The target is a CoA-binding domain-containing protein from Flavobacteriaceae.

Target sequence: MASKKTLVLGASLKSNRYSNLAINKLVSFNHDVVAIGLREGVVSGVKIETDVIDFEYIDTVTLYLNPTRQEQYYKYIVNLNPRRVIFNPGTENPEFYKILRQANIDMEVACTLVLLSTNQY

Starting nanobody, numbered sequentially rather than by an antibody scheme: QLQLVESGGGLVQAGGSLRLSCTASGSTDVMGWFRQGPGKEREFVAVINTKIDKAYYVDSVKGRFTISRDNAKNTLYLQMNSLKSEDTAVYYCAAIEYDDEGDEMYWGKGTRVTVSS

Predicted starting complex, target first:
């Protein structure tokens, strides 16, 4: 499997959190991972940034934010121009699906942990 | 703090069925099941978002396991049919919430399922 540079948006330092599990799994599958969250720290060698950064060559954005918190990131994510955005369980946002479709960015309503575990990431 | 209590685990023959239950101390929209087999990391099994009536399954259980929820009882179920030895694990109920500070996960203590051949 080729590495897919992934932004984990809504990242957490706490080891039992959904986004934290995702970072660990992505790194264990040798994906290049960048992360944005509320608290600076390191998870599996990935620094969690507290500000938006214009990362280059993002293949995938995986969301761990409720729809209300996603609104501030609509333009940012479109400007990153990823191949796809993954809406994990609890993050589903039909308004954002429309925005992504208009920007020709694929959207997946899926669970990142499932995609990784089944070699479908 | 939201509390989750699992039940329904046990010893079952391959090909058999079990139904796991998880009672939550409060209401939440996204709940699921994870499992941890001997010497393995905790892995995803199924999750349901009752707000949008959508369930997700790992491929190895799709078609055999059904996740459901009784909202009136705050109880999550996992109906496990056609059980295989690789389904042997401790099954953990989880609840997932997203707030202004990110995701929160609440975990039960787990219930053991052993599938014998």

Every structure and outcome here is a computed prediction, and none has been confirmed by experiment.

## Mutant 1: Val30Ile/Tyr56Met/Tyr98Leu/Gly102Leu

The binder's Val30 and Tyr56 rest on target Pro89, its Tyr98 lies against target residues 64–66 and 89–91, and its Gly102 grazes target Arg69. Does replacing all four do anything to binding?

Prediction: Yes, it greatly weakens it. No reliable pose emerges, so no single substitution can be blamed, and the starting design stays.

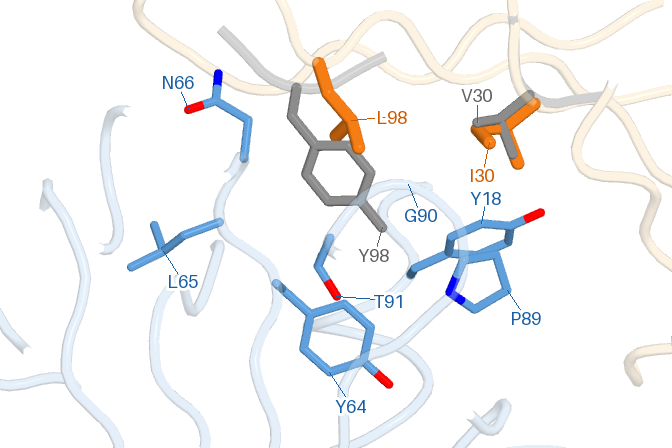
Tyr98Leu and Val30Ile near target Tyr64, Asn66 and Pro89, with old side chains gray, new ones orange and target residues blue. These views use one predicted model apiece and draw its polar contacts as dashes; the text follows the consensus of the predictions, so the two can differ.

## Mutant 2: Glu101Asp

Binder Glu101 touches target Leu38 and forms a salt bridge with target Arg39. Does shortening it to aspartate reduce binding?

Prediction: No, binding holds. The Leu38 contact goes while the salt bridge survives, suggesting that the extra reach is dispensable. The starting design remains the best so far.

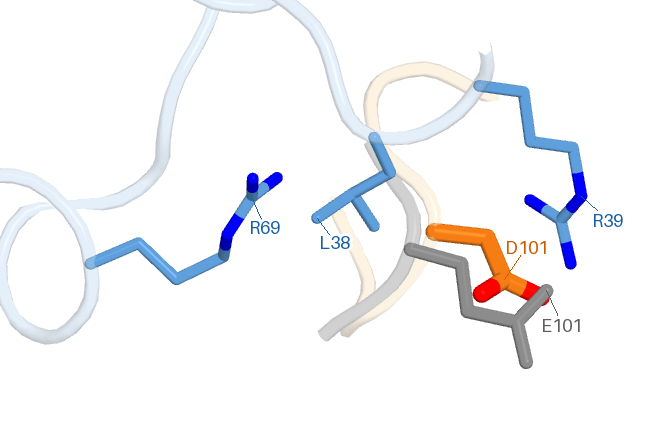
Glu101Asp beside target Leu38, Arg39 and Arg69.

## Mutant 3: Glu101Gln

Glutamine removes the charge that binder Glu101 offers target Arg39. What is the best estimate: does it strengthen, weaken or preserve binding?

Prediction: Preserves it, by this estimate. Gln101 still touches target Leu38 and hydrogen-bonds to Arg39, so a neutral polar group seems sufficient. The substitution is not kept.

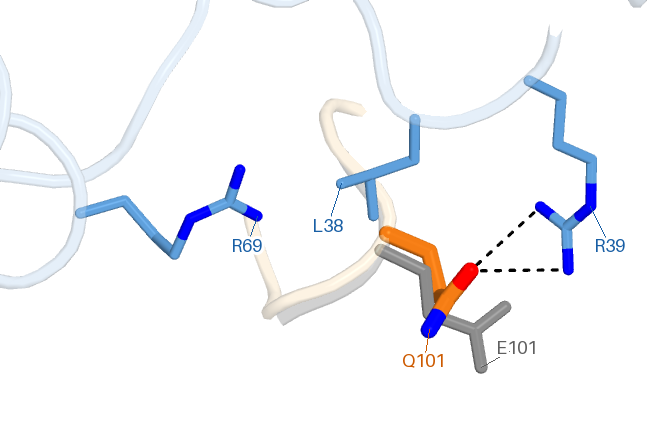
Glu101Gln beside target Leu38, Arg39 and Arg69.

## Mutant 4: Asp29Asn/Asn49Ser/Glu101Asp/Glu104Asp

In the binder, Asp29 has no steady target partner, Asn49 hydrogen-bonds to target Glu92, and Glu101 and Glu104 pair with target Arg39 and Arg17, respectively. Do these four conservative substitutions affect binding at all?

Prediction: Yes, they strengthen it. Ser49 keeps the Glu92 bond and adds contact with target Pro89, while Asp104 keeps its salt bridge and settles against Arg17. Asn29 still has no partner, and Asp101 only skims the target. Closer packing at 49 or 104 may help, but neither is isolated here. All four carry forward in the new best design so far.

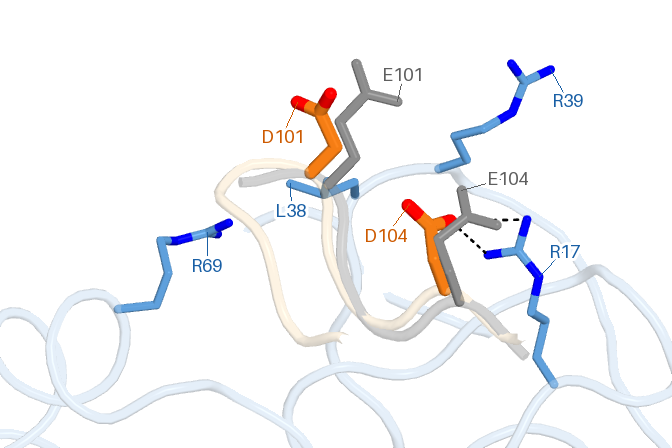
Glu101Asp and Glu104Asp with target Arg17, Leu38, Arg39 and Arg69.

## Mutant 5: Val30Thr/Ser49Pro/Ile96Trp/Asp103Trp

The binder's Val30 and Ser49 meet target Pro89, its Ile96 touches target Tyr18, and its Asp103 hydrogen-bonds to target residues 17–19. Does this set of substitutions reduce binding?

Prediction: Yes, sharply. The binder cannot be placed with confidence. Two bulky tryptophans and a backbone-restricting proline are all plausible causes, but their effects cannot be separated.

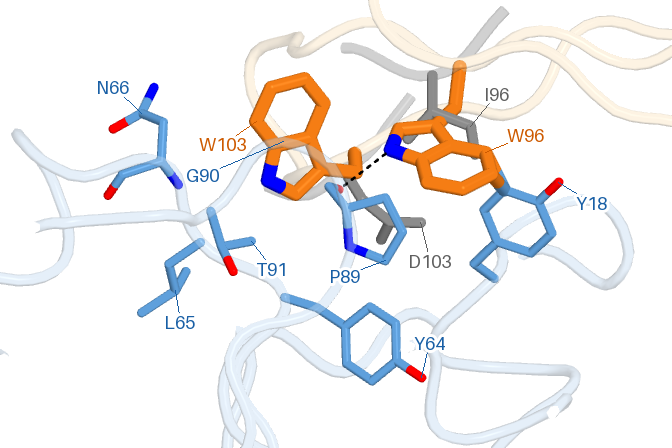
Asp103Trp and Ile96Trp near target Tyr18, Tyr64 and Pro89.

## Mutant 6: Asp103Tyr

Binder Asp103 hydrogen-bonds to the backbone of target Tyr18 and Ser19, and to the Ser19 side chain. Is tyrosine expected to strengthen, weaken or preserve binding?

Prediction: Weaken it, by a wide margin. Tyr103 gives up those bonds and lies against target Tyr64 and Thr91 instead. A small carboxylate is well suited to accepting hydrogen bonds from a loop's backbone, a job the large ring probably cannot do.

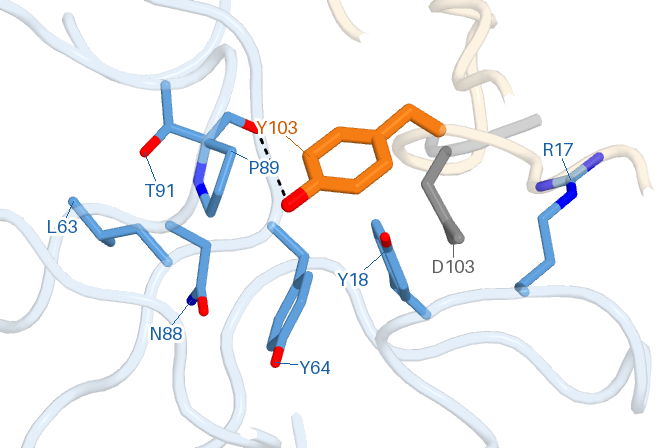
Asp103Tyr with target Arg17, Tyr18, Tyr64 and Thr91.

## Mutant 7: Ile52Tyr

Binder Ile52 leans on target Glu92. Does a tyrosine here make any difference to binding?

Prediction: Yes, it weakens it. Tyr52 still touches Glu92, but binder Ser49 loses contact with target Pro89. The ring finds no new partner and may nudge its neighbors out of place.

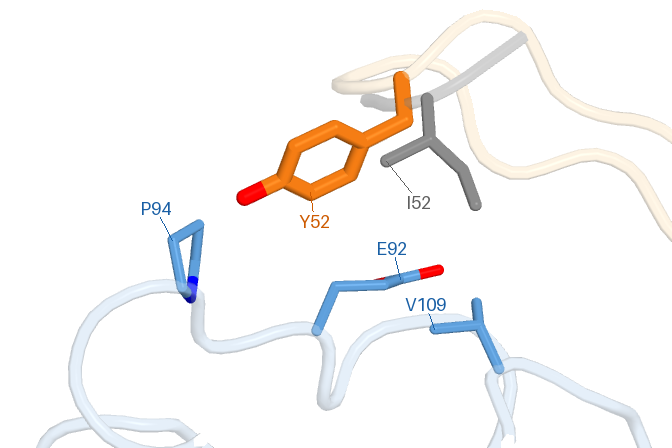
Ile52Tyr near target Glu92, Pro94 and Val109.

## Mutant 8: Thr28Pro/Thr50Ser/Tyr98Leu/Asp104Ser

Neither binder threonine contacts the target steadily, whereas Tyr98 spans the target loops around Asn66 and Gly90, and Asp104 pairs with target Arg17. Does changing all four reduce binding?

Prediction: Yes, by a lot. Leu98 keeps several contacts but loses target Leu65 and the hydrogen bond to the backbone of target Pro89. Ser104 trades the salt bridge for a hydrogen bond. Either loss could matter, as could a change in loop shape from the other two substitutions.

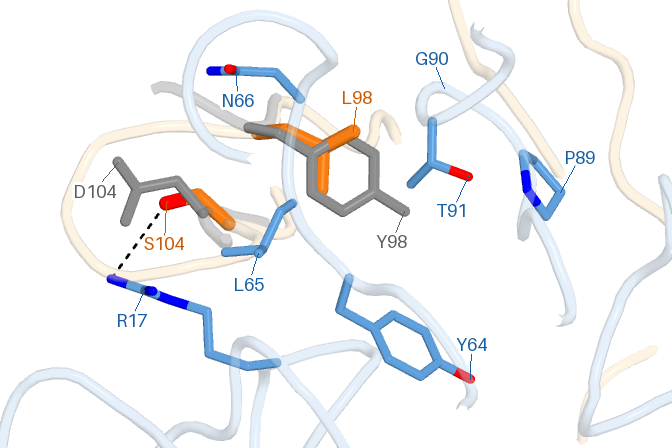
Tyr98Leu and Asp104Ser with target Arg17, Leu65, Asn66 and Pro89.

## Mutant 9: Tyr56Ile

Binder Tyr56 covers target Pro89, Ala110 and Cys111. On the best estimate, does isoleucine strengthen, weaken or preserve binding?

Prediction: Weakens it greatly, by this estimate. There is no trustworthy pose to inspect. Hydrophobicity alone seems insufficient, perhaps because a short, branched side chain cannot cover this patch as a flat ring does.

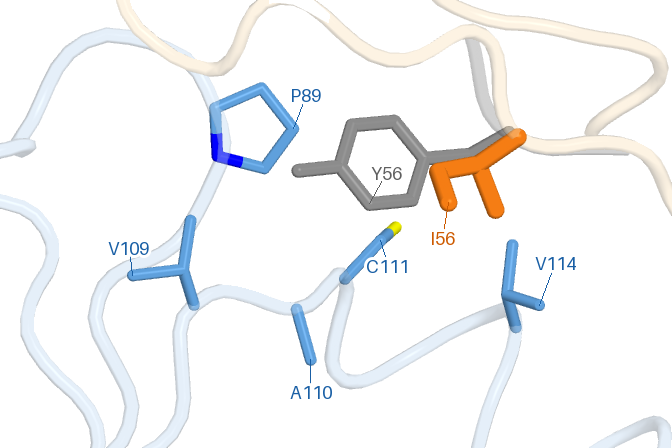
Tyr56Ile laid onto the earlier design's pose, beside target Pro89, Ala110 and Cys111.

## Mutant 10: Ser49Ile

Binder Ser49 touches target Pro89 and hydrogen-bonds to target Glu92. Does isoleucine do anything to binding?

Prediction: Yes, it weakens it severely. Ile49 keeps the Pro89 contact but loses the hydrogen bond. Serine and the original asparagine both supply that bond, so the site appears to favor a compact donor next to the target's carboxylate.

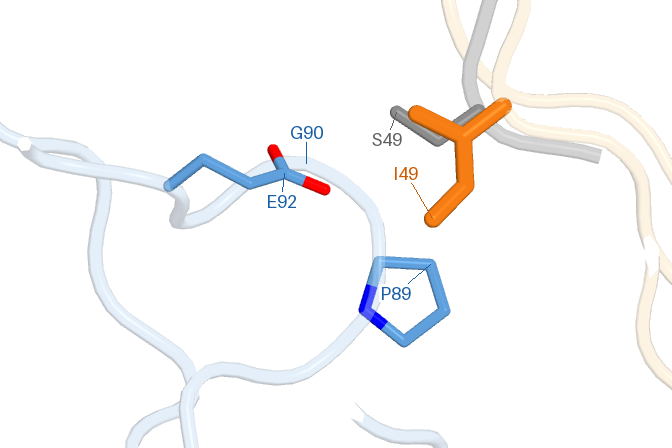
Ser49Ile beside target Pro89, Gly90 and Glu92.

## Mutant 11: Gly102Ile

Binder Gly102 only brushes target Leu38. Does giving it an isoleucine side chain reduce binding?

Prediction: Yes, it reduces it. Ile102 makes little contact with target Leu38 and Arg39, while neighboring binder Asp103 loses its bonds to the backbone of target Tyr18 and Ser19. Glycine's flexibility may be what lets the loop position Asp103.

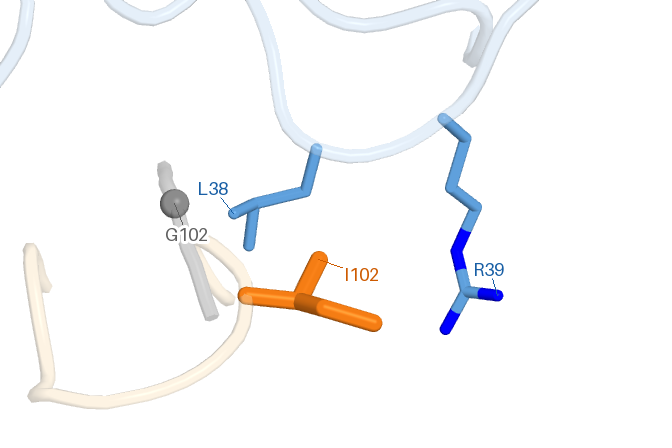
Gly102Ile near target Leu38 and Arg39.

## Mutant 12: Tyr98Asn

Binder Tyr98 contacts the target's Tyr64, Leu65, Asn66, Gly90 and Thr91, and hydrogen-bonds to its Pro89 backbone. Should we expect asparagine to strengthen, weaken or preserve binding?

Prediction: Weaken it, and heavily. Of those partners, Asn98 reaches only Asn66. It is probably too small to fill the space between the two target loops.

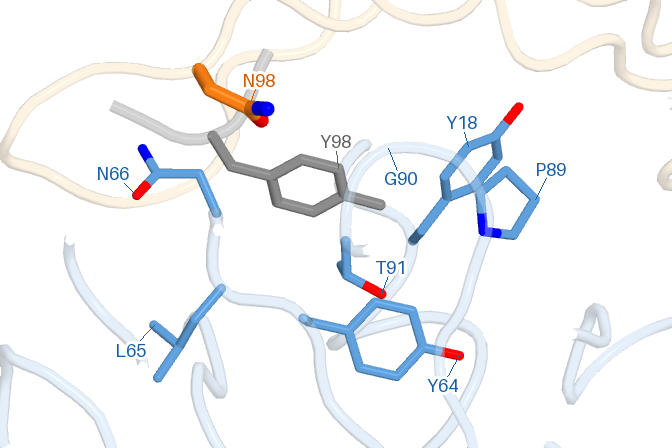
Tyr98Asn among target Tyr64, Leu65, Asn66, Gly90 and Thr91.

## Mutant 13: Ile52Arg

Binder Ile52 sits against the negatively charged target Glu92. Does a positively charged arginine change binding at all?

Prediction: Yes, it makes it far weaker. The pose is too uncertain for contacts to explain why. Since tyrosine also fares poorly here, a compact shape may matter more than a complementary charge.

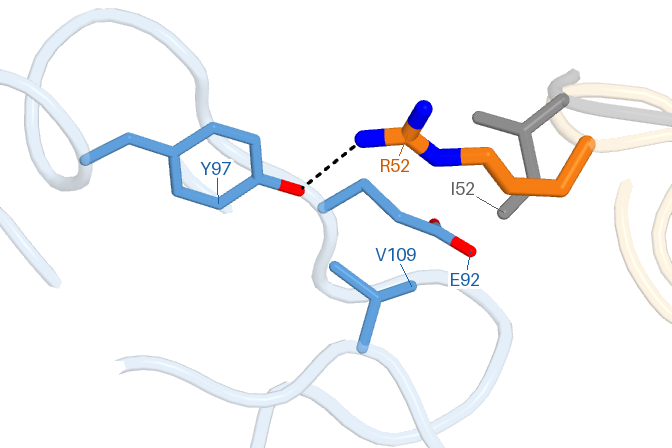
Ile52Arg near target Glu92, Tyr97 and Val109.

## Mutant 14: Asp104Ser

Binder Asp104 lies against target Arg17 and forms a salt bridge with it. Does serine, this time on its own, reduce binding?

Prediction: No, binding holds. Ser104 hardly reaches Arg17, so this salt bridge looks expendable, and mutant 8's drop probably involves its other substitutions. The best design so far keeps Asp104.

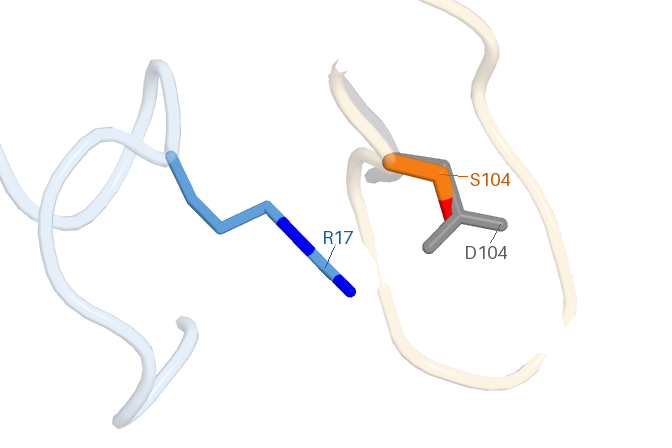
Asp104Ser beside target Arg17.

## Mutant 15: Val30Trp

Binder Val30 rests on target Pro89. What is the best estimate for tryptophan: stronger, weaker or unchanged binding?

Prediction: Much weaker, by this estimate. Trp30 touches target Pro89, Gly90 and Glu92, even hydrogen-bonding to the last. However, other binder residues lose interactions with target Ser19, Val109 and Cys111. The large ring may gain its local contacts by shifting the rest of the interface.

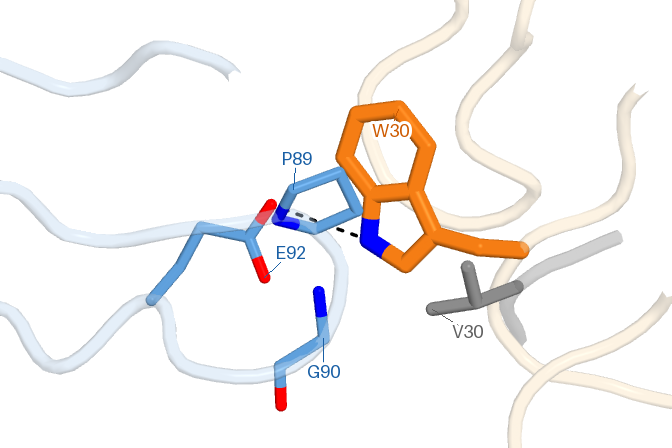
Val30Trp with target Pro89, Gly90 and Glu92.

## Mutant 16: Met105Glu

Binder Met105 lies along target Arg17 and Tyr18. Does glutamate have any effect on binding?

Prediction: Yes, it weakens it. Glu105 forms a salt bridge with Arg17 and touches target Asn16, but leaves Tyr18. Binder Asp103 also loses its bonds to the target backbone. The new charge pair apparently does not repay those losses.

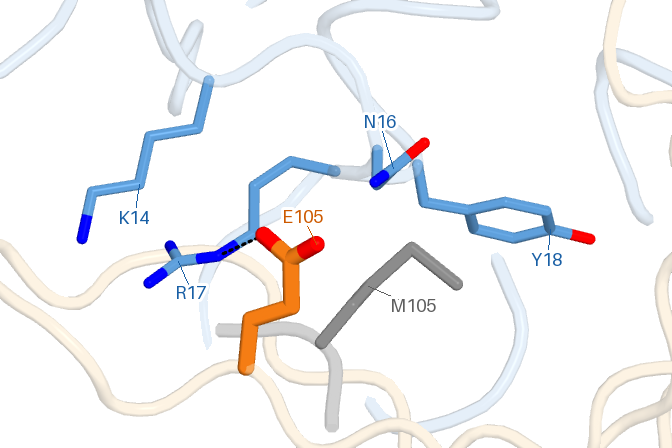
Met105Glu near target Asn16, Arg17 and Tyr18.

## Mutant 17: Ile96Glu

Binder Ile96 touches target Tyr18. Does replacing this hydrophobic residue with glutamate reduce binding?

Prediction: No, it increases it. Glu96 keeps the Tyr18 contact and adds a salt bridge to target Arg17. Binder Phe34 and Phe44 now reach Tyr18 too, although binder Tyr98 loses its hold on target Pro89 and Gly90. Unlike Glu105, this glutamate engages the arginine without giving up the tyrosine, which may explain the gain. It joins the best design so far.

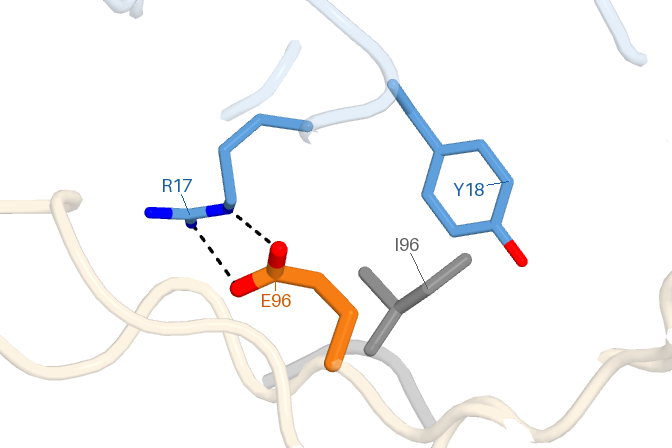
Ile96Glu beside target Arg17 and Tyr18.

## Mutant 18: Tyr98Phe

Binder Tyr98 now contacts target Tyr64, Leu65, Asn66 and Thr91, with hydrogen bonds from its backbone to Asn66. Is removing just its hydroxyl likely to strengthen, weaken or preserve binding?

Prediction: Weaken it greatly, by this estimate. Phe98 picks up target Gly90 but loses Leu65 and one backbone bond to Asn66. The hydroxyl may help seat the ring, though it has no clear target partner in the best design so far, and the contacts do not fully explain so large a drop.

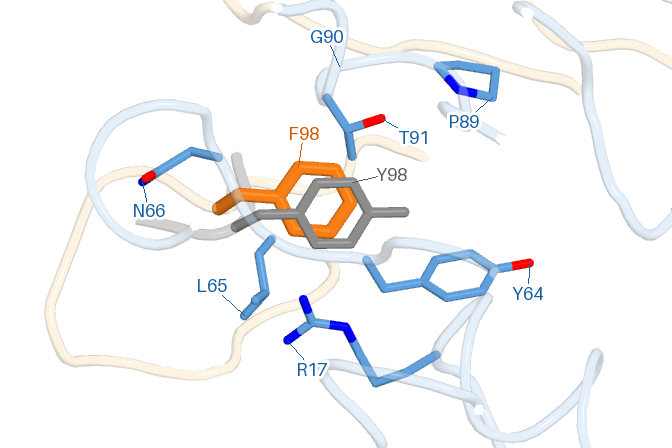
Tyr98Phe among target Tyr64, Leu65, Asn66, Gly90 and Thr91.

## Mutant 19: Asp99Glu

Binder Asp99 only grazes target Asn66 and Arg69. Does lengthening it by one carbon do anything to binding?

Prediction: Yes, it strengthens it. Glu99 hydrogen-bonds to Asn66, as does the backbone of binder Glu97. The extra reach plausibly outweighs the losses, which include a backbone bond from binder Tyr98 to that same asparagine. The substitution is kept.

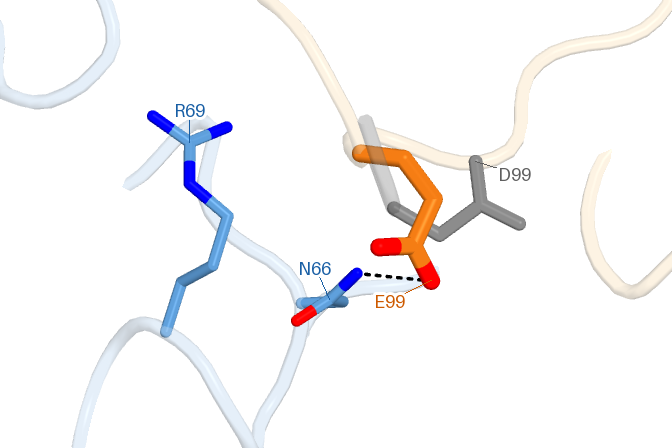
Asp99Glu beside target Asn66 and Arg69.

## What this target wants from a binder

The best design overall is mutant 19, which carries Asp29Asn/Asn49Ser/Ile96Glu/Asp99Glu/Glu101Asp/Glu104Asp. Its interface is modelled with confidence, and it is predicted to bind far better than the starting nanobody.

Final sequence: QLQLVESGGGLVQAGGSLRLSCTASGSTNVMGWFRQGPGKEREFVAVISTKIDKAYYVDSVKGRFTISRDNAKNTLYLQMNSLKSEDTAVYYCAAEEYEDDGDDMYWGKGTRVTVSS

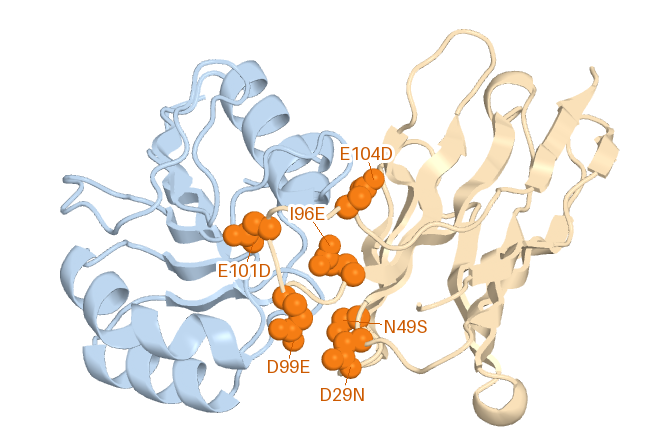
The whole final complex, with the target pale blue, the binder pale orange and side chains that differ from the start as orange spheres.

Around target Arg17 and Tyr18, the predictions favor negative charge that leaves the packing intact: binder Glu96 pairs with the arginine while Phe34, Phe44 and Met105 surround the tyrosine. They also favor keeping the binder's small, acidic Asp103 and flexible Gly102.

At the target loop around Asn66, they favor tyrosine at binder position 98, where even phenylalanine falls well short, and the longer glutamate at 99. Around target Pro89 and Glu92, they favor compact hydrophobic residues at binder positions 30 and 52, a small hydrogen-bond donor at 49 and the broad tyrosine ring at 56. Binder positions 101 and 104 are more forgiving, each accepting a neutral polar residue in the design where it is tried.

The predictions argue against extra bulk at binder positions 30, 52, 102 and 103, smaller side chains at 56 and 98, and adding a charge simply because its opposite is nearby. A new contact is expected to help only when it is worth more than whatever it displaces.